Mutations in a nanobody against a DUF2249 domain

The target was the DUF2249 domain-containing protein from Halorussus.

Target sequence: MTGQTLDLRDVPPPERHPKVFDAFDELDSGEALTLVNDHDPKPLYYQMRTEVESFDADEYVVDKIGPDQFIATLRKE

Starting nanobody, numbered sequentially along the chain: EVQLVESGGGVVQPGGSLRLSCVASRINIRNHLMAWYRQTPGNQRDWLATILGNGSTSYADSVKGRFTVSRDNAKNTVYLQMNSLRPEDTALYYCRDFANNYWGQGTLVTVSS

Backbone model:
């Protein structure tokens, strides 16, 4: 039920994925991390799906809410 | 059961103001990304405004300068202040919790010319 939000638009690109992984690792089971990004985070999704066993890929949600604004939700099993 | 309940809708004249509230029950939304949407019959829900856990806000061009989203964590509530209302703002207004992908049931705003 607890949510955490990470706005990646203020984060330099090379630091974005590591920052997501660190934040996701701190979640408890059943919790979710919500991301704000300026691109479709599809590469991040594939990396998470491949490398993070606790990532619930079936519950992944992404919404485009503007030409350069995407919101994604990553849930931990 | 978890609920988001919107309130504050009503009938208002063009140029008027309304403040909508979205109260969460059975969850704490303090750090959640929360957003307001609206919907007219036969159309998809349109994004209006977003407020992040740290208080940062963003707005759709159609409402920028007229609508202000805010939050009161002590009351587990998010607000939408709507000023300079136009007939085009007539819609059902929804609150959304992105952390849990929950939606409220909506509150109706009617702006009559």
């Amino acid at each position: 039920m607890t949510g955490q939000t990470l706005d990646l638009r203020d984060v330099p690109p090379p630091e974005r994925h590591p920052k997501v992984f660190d934040a996701f690792d701190e979640l408890d089971s059943g919790e979710a991390l919500t991301l704000v990004n300026d691109h479709d985070p599809k590469p991040l999704y594939y990396q998470m799906r491949t490398e993070v066993e606790s990532f619930d890929a079936d519950e992944y949600v992404v919404d485009k809410i503007g030409p350069d604004q995407f919101i994604a939700t990553l849930r931990k099993e | 059961e978890v609920q988001l309940v919107e309130s504050g809708g009503g009938v208002v004249q063009p140029g008027g103001s309304l403040r909508l509230s979205c109260v969460a029950s059975r969850i704490n939304i303090r750090n959640h990304l929360m957003a307001w949407y609206r919907q007219t019959p036969g159309n998809q829900r349109d994004w209006l405004a977003t407020i992040l856990g740290n208080g940062s806000t963003s707005y759709a061009d159609s409402v920028k300068g007229r609508f202000t989203v805010s939050r009161d964590n002590a009351k587990n509530t998010v607000y939408l202040q709507m000023n300079s209302l136009r007939p085009e703002d007539t819609a059902l207004y929804y609150c959304r919790d992105f952390a849990n992908n929950y939606w409220g049931q909506g509150t109706l705003v009617t702006v009559s010319s």

All structures and binding effects here were computed rather than measured, and could be mistaken.

The first design, L52->P with F98->M, was predicted to bind worse than the starting nanobody, which remained the incumbent. L52 in CDR2 had rested on target T5 and D7, while F98 in CDR3 lay against target I71 and made a backbone hydrogen bond to target T73. The variant could not be placed reliably on the target, and either mutation might have been responsible.

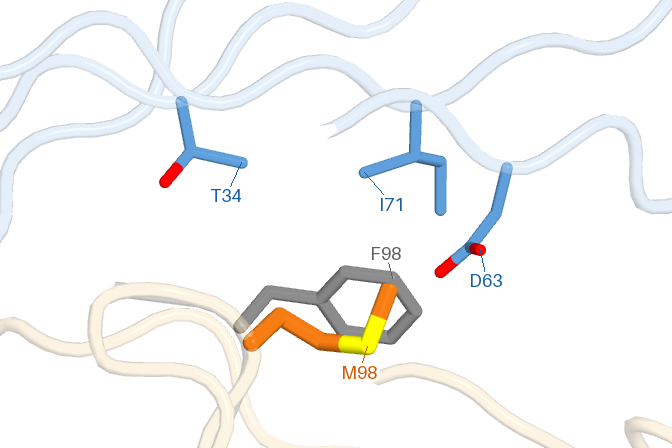
F98->M near target T34, D63 and I71, with the old side chain gray, the new one orange and target residues blue. Throughout, dashed lines are the polar contacts of just the one model drawn; some don't hold up in repeat predictions, and the text doesn't count them.

In the S58->H, A99->V design, predicted recognition of the target was poorer. S58 in CDR2 had hydrogen-bonded to target Q69, and the backbone of A99 in CDR3 to target R75. The larger replacements may have fitted badly, but no dependable complex emerged to show it.

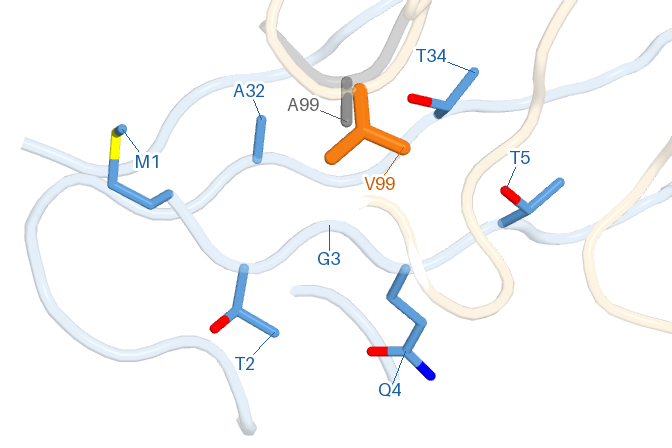
A99->V laid onto the earlier pose, near target G3, A32 and T34.

With T50->R and R96->N installed, the nanobody was modelled as an inferior binder with no settled orientation. T50 in CDR2 had only grazed target I65, but R96 in CDR3 had formed a salt bridge with target D63. Neutral asparagine could not preserve that pairing, and the new arginine apparently did not compensate.

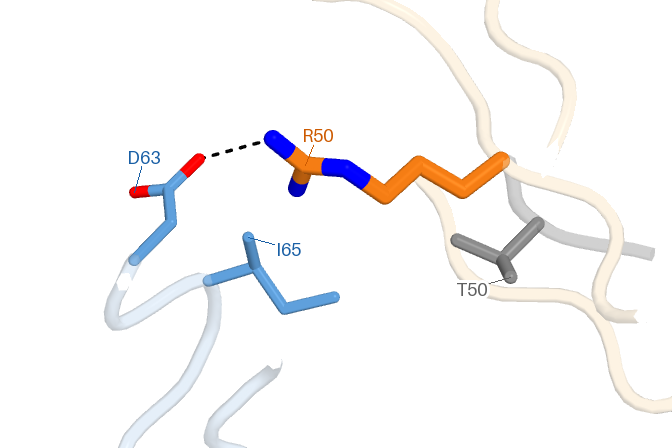
T50->R beside target D63 and I65.

With L33->Q alone, computed binding went down. L33 in CDR1 had nestled among target T5, T34 and I71, all on strands. Their methyl groups probably suited leucine better than a polar amide, which is costly to bury, and the variant's placement became uncertain.

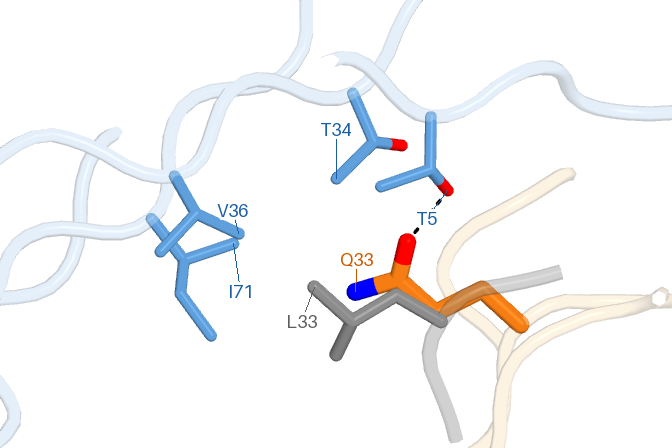
L33->Q among target T5, T34, V36 and I71.

Together, I27->A and A99->D were predicted to be detrimental. I27 in CDR1 had made no lasting contact, whereas A99 had bonded to target R75 through its backbone. An aspartate near that arginine might seem attractive, but there was no trustworthy pose to support a salt bridge.

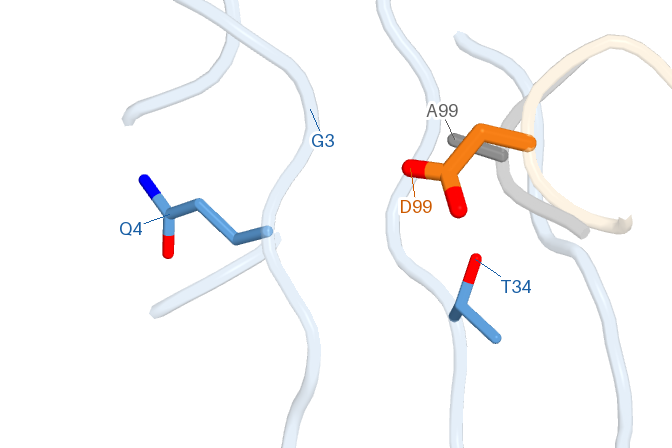
A99->D near target G3, Q4 and T34.

The I27->L design brought no real gain or loss in predicted binding, and was not carried forward. Neither isomer touched the target consistently, so the swap presumably left the interface alone.

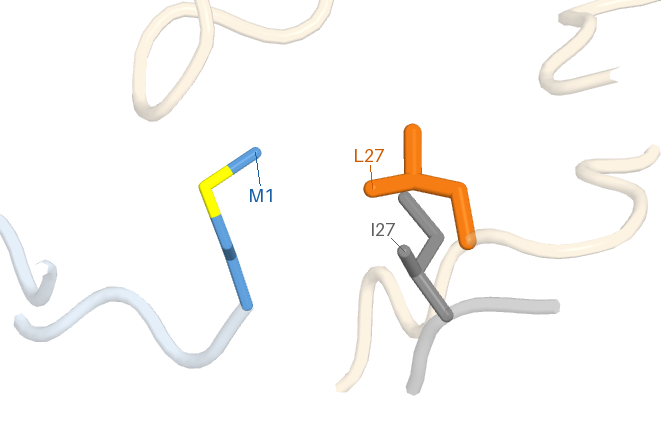
I27->L with target M1.

In the L33->K, S58->T design, modelled recognition was poorer and the binding mode unresolved. Threonine retained a hydroxyl like the one that had reached target Q69, while lysine put a charge where leucine had met target T5, T34 and I71. Given the glutamine result, lysine was the likelier cause, though it was not tested alone.

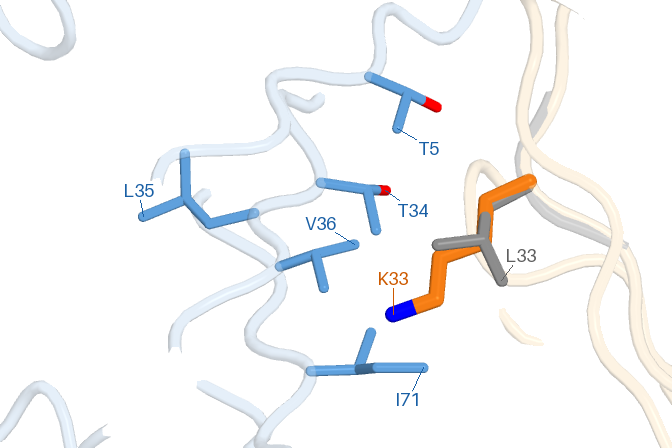
L33->K superposed on the earlier pose, among target T5, T34, V36 and I71.

Carrying N31->G and H32->L, the nanobody was expected to be a weaker binder. In CDR1, the backbone of N31 had hydrogen-bonded to target T5, and H32 had brushed the target's N-terminal residues. Without a credible model of the new complex, the contacts could not explain the decline.

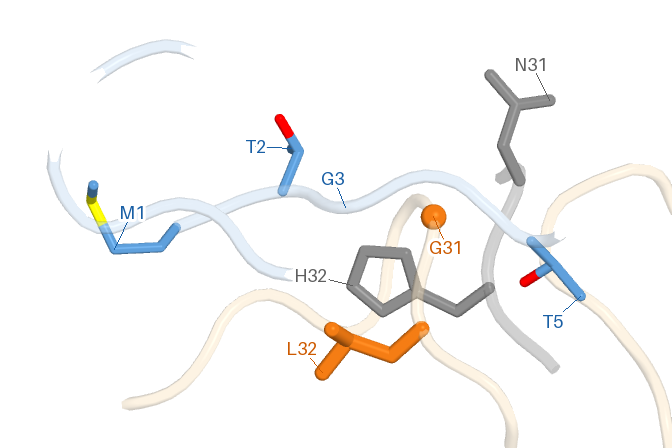
N31->G and H32->L near target M1, T2, G3 and T5.

With S58->L and A99->H, predicted binding fell. Leucine could not reproduce serine's hydrogen bond to target Q69, and histidine added bulk where the binder's backbone had met target R75. Either could have unsettled the complex, which was left poorly defined.

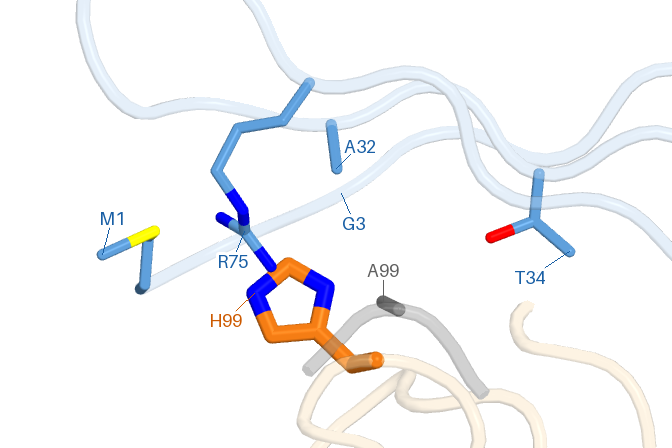
A99->H near target G3, A32, T34 and R75.

Applied to the starting nanobody, S58->D was predicted to be beneficial, and this design became the incumbent. Serine's hydrogen bond to target Q69 gave way to a salt bridge with R9, on a target helix. The short carboxylate seemed to supply a charge partner that a hydroxyl could not.

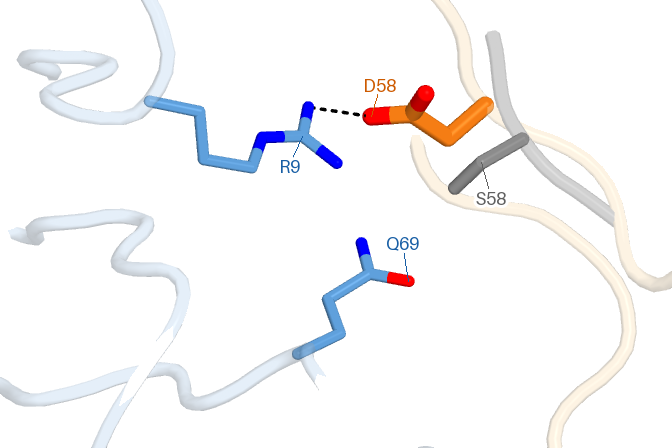
S58->D with target R9 and Q69.

The L33->V design, built on the new incumbent, was computed to bind worse and was dropped. Valine still touched target T5 and T34 but no longer reached target I71. Hydrophobicity alone appeared insufficient without leucine's length.

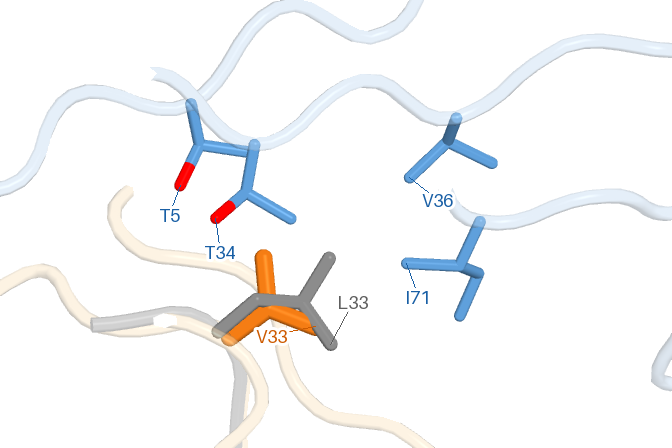
L33->V among target T5, T34, V36 and I71.

In the L52->F, R96->E design, predicted recognition was far poorer, and no convincing pose remained. Glutamate put a negative charge where arginine had paired with target D63, plausibly turning attraction into repulsion. Phenylalanine may also have crowded the spot where L52 had lain against target T5, D7 and V36.

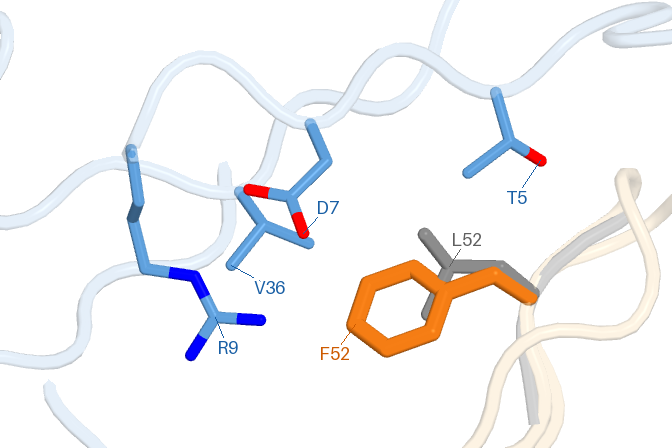
L52->F overlaid on the earlier pose, near target T5, D7, R9 and V36.

With L33->H and F98->I installed, the nanobody was modelled as a far inferior binder and could not be positioned with confidence. Both original side chains had leaned on target I71. A polar ring at one position and a beta-branched chain at the other probably disrupted that shared packing.

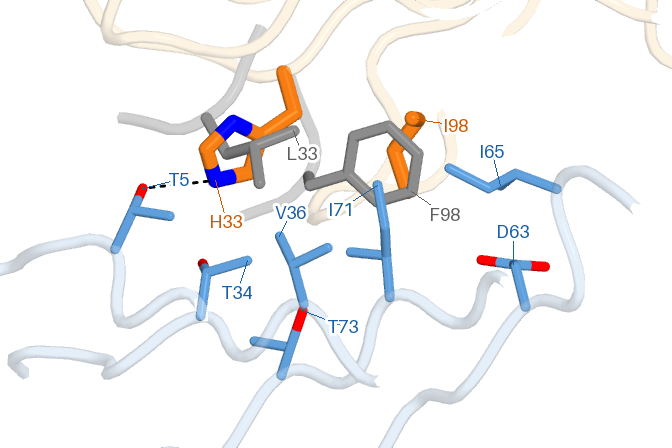
L33->H and F98->I around target T34, V36, I71 and T73.

With N54->S and A99->M, computed binding went down. Position 54 in CDR2 made no persistent contact before or after. Methionine kept the backbone hydrogen bond to target R75 and added packing against target G3 and A32, so the contacts did not account for the loss.

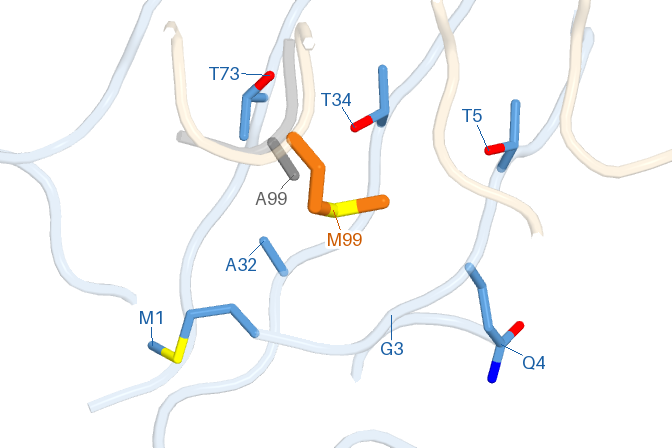
A99->M near target G3, A32, T34 and T73.

On its own, H32->L was predicted to be strongly detrimental. Histidine had only skimmed target T5, whereas leucine settled against target G3. Elsewhere, binder D58 gained packing on target Q69 as framework W47 lost it, and binder F98 came against target D63 while losing its backbone hydrogen bond to target T73. A seemingly marginal residue thus appeared to influence how the whole nanobody sat.

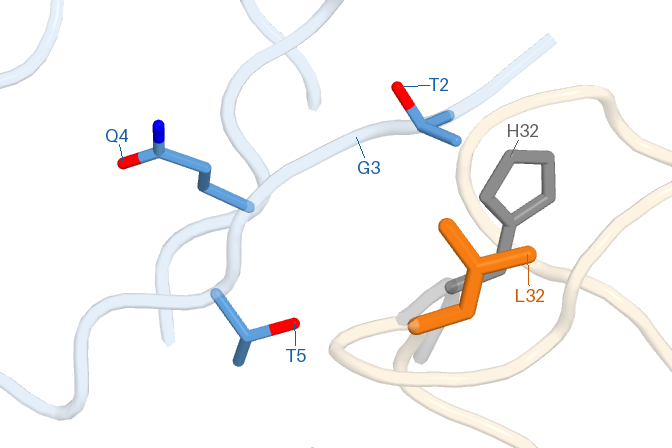
H32->L beside target T2, G3, Q4 and T5.

The N31->T, L52->R design was expected to bind worse and was set aside. T31 touched target G3 in place of the backbone hydrogen bond to target T5. R52 still met target T5 but gave up target D7 and V36, and brought its positive charge close to target R9, a likely repulsion. Binder W47 also slipped off target Q69.

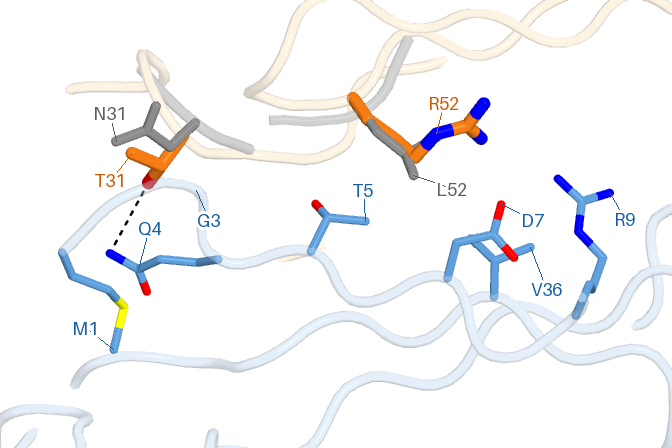
L52->R and N31->T near target G3, T5, D7 and R9.

In the N31->G, D58->S design, modelled recognition was poorer. Glycine preserved the backbone hydrogen bond to target T5, while serine traded the salt bridge with target R9 for its old hydrogen bond to target Q69, which binder W47 no longer touched. Since aspartate had helped on its own, its removal was the simplest explanation.

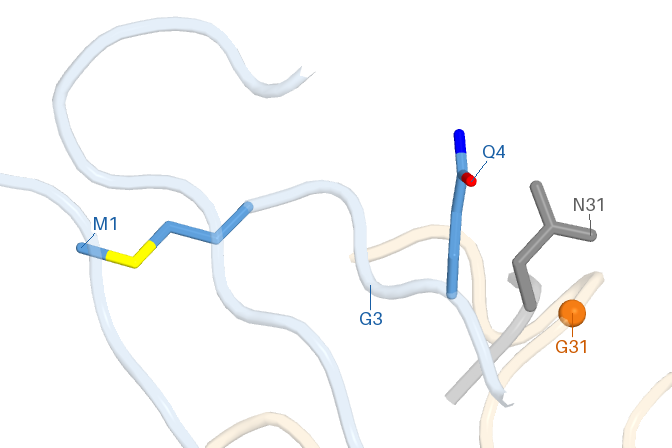
N31->G near target M1, G3 and Q4.

With N31->G and G53->P installed, the nobody-tested combination was predicted to give a superior binder, and both mutations joined D58 in the incumbent. G31 kept its bond to target T5 and added a backbone-to-backbone one, while P53 in CDR2 packed against T5 instead of hydrogen-bonding to it. Binder L33 gained a backbone hydrogen bond to target T5 and contact with target V36, although binder L52 left V36 and binder W47 left target Q69. Glycine's freedom and proline's rigidity may together have seated the loops along the target strand, but neither was tested alone.

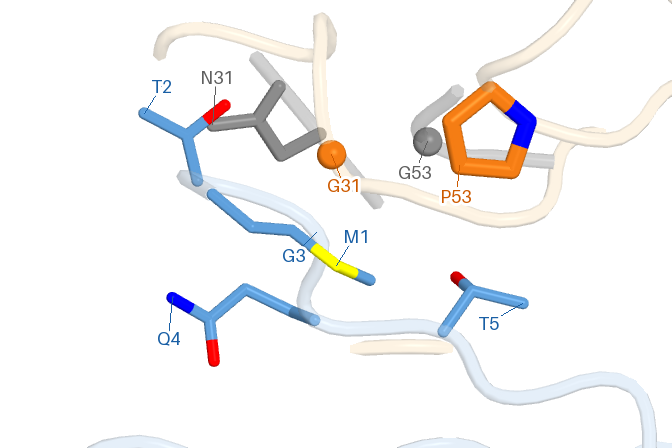
N31->G and G53->P beside target G3, Q4 and T5.

With N54->T and F98->Y, predicted binding went up, and both mutations were kept. T54, like asparagine, had no stable target contact. Y98 retained phenylalanine's packing on target I71 and backbone hydrogen bond to target T73, while binder L33 stopped packing against target T5. These contacts did not explain the gain or show which mutation produced it.

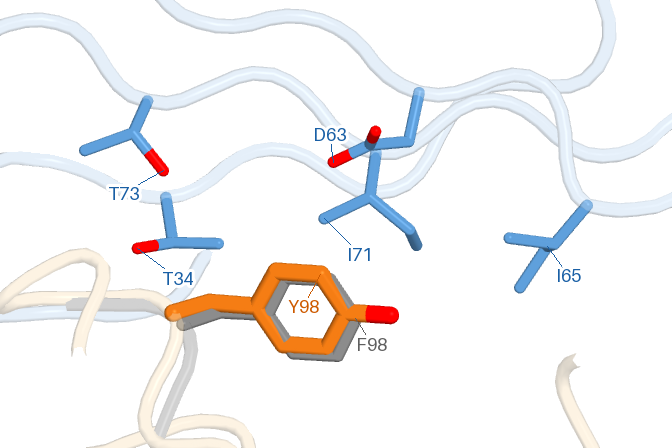
F98->Y near target D63, I71 and T73.

That design was the best overall, with far better predicted binding than the start, and carried N31->G, G53->P, N54->T, S58->D and F98->Y.

Final sequence: EVQLVESGGGVVQPGGSLRLSCVASRINIRGHLMAWYRQTPGNQRDWLATILPTGSTDYADSVKGRFTVSRDNAKNTVYLQMNSLRPEDTALYYCRDYANNYWGQGTLVTVSS

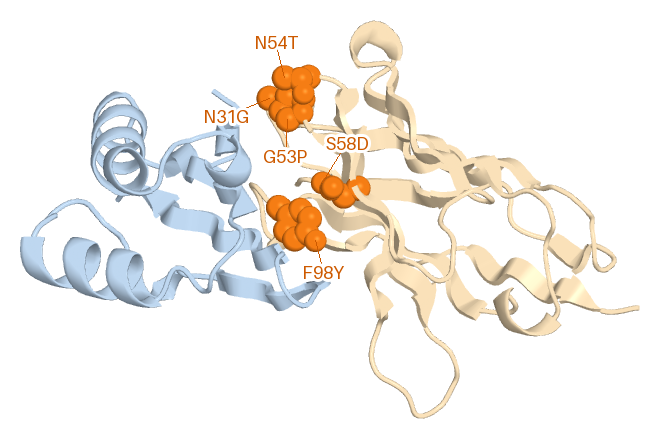
The final complex, with the target pale blue, the binder pale orange and side chains that differ from the start as orange spheres.

The predictions favored a binder that combined backbone hydrogen bonds to the target's strands with nonpolar packing and matched charges. In the confidently modelled final complex, binder G31 and L33 bonded through their backbones to target T5, which binder P53 rested against, while binder Y98 and A99 did likewise to target T73 and R75. The preferred packing came from leucine at 33 across target T34, V36 and I71, an aromatic ring at 98 on target I71, and framework W47 on target I65. Aspartate at 58 paired with target R9 and hydrogen-bonded to target Q69, arginine at 96 paired with target D63, and histidine at 32 hydrogen-bonded to the backbone of target G3.

The predictions argued against a shorter or polar side chain at binder position 33 and against leucine at 32. Less firmly, because the mutations came in pairs, they also disfavored removing the positive charge at 96, bringing one near target R9, replacing L52, losing the ring at 98 and enlarging A99.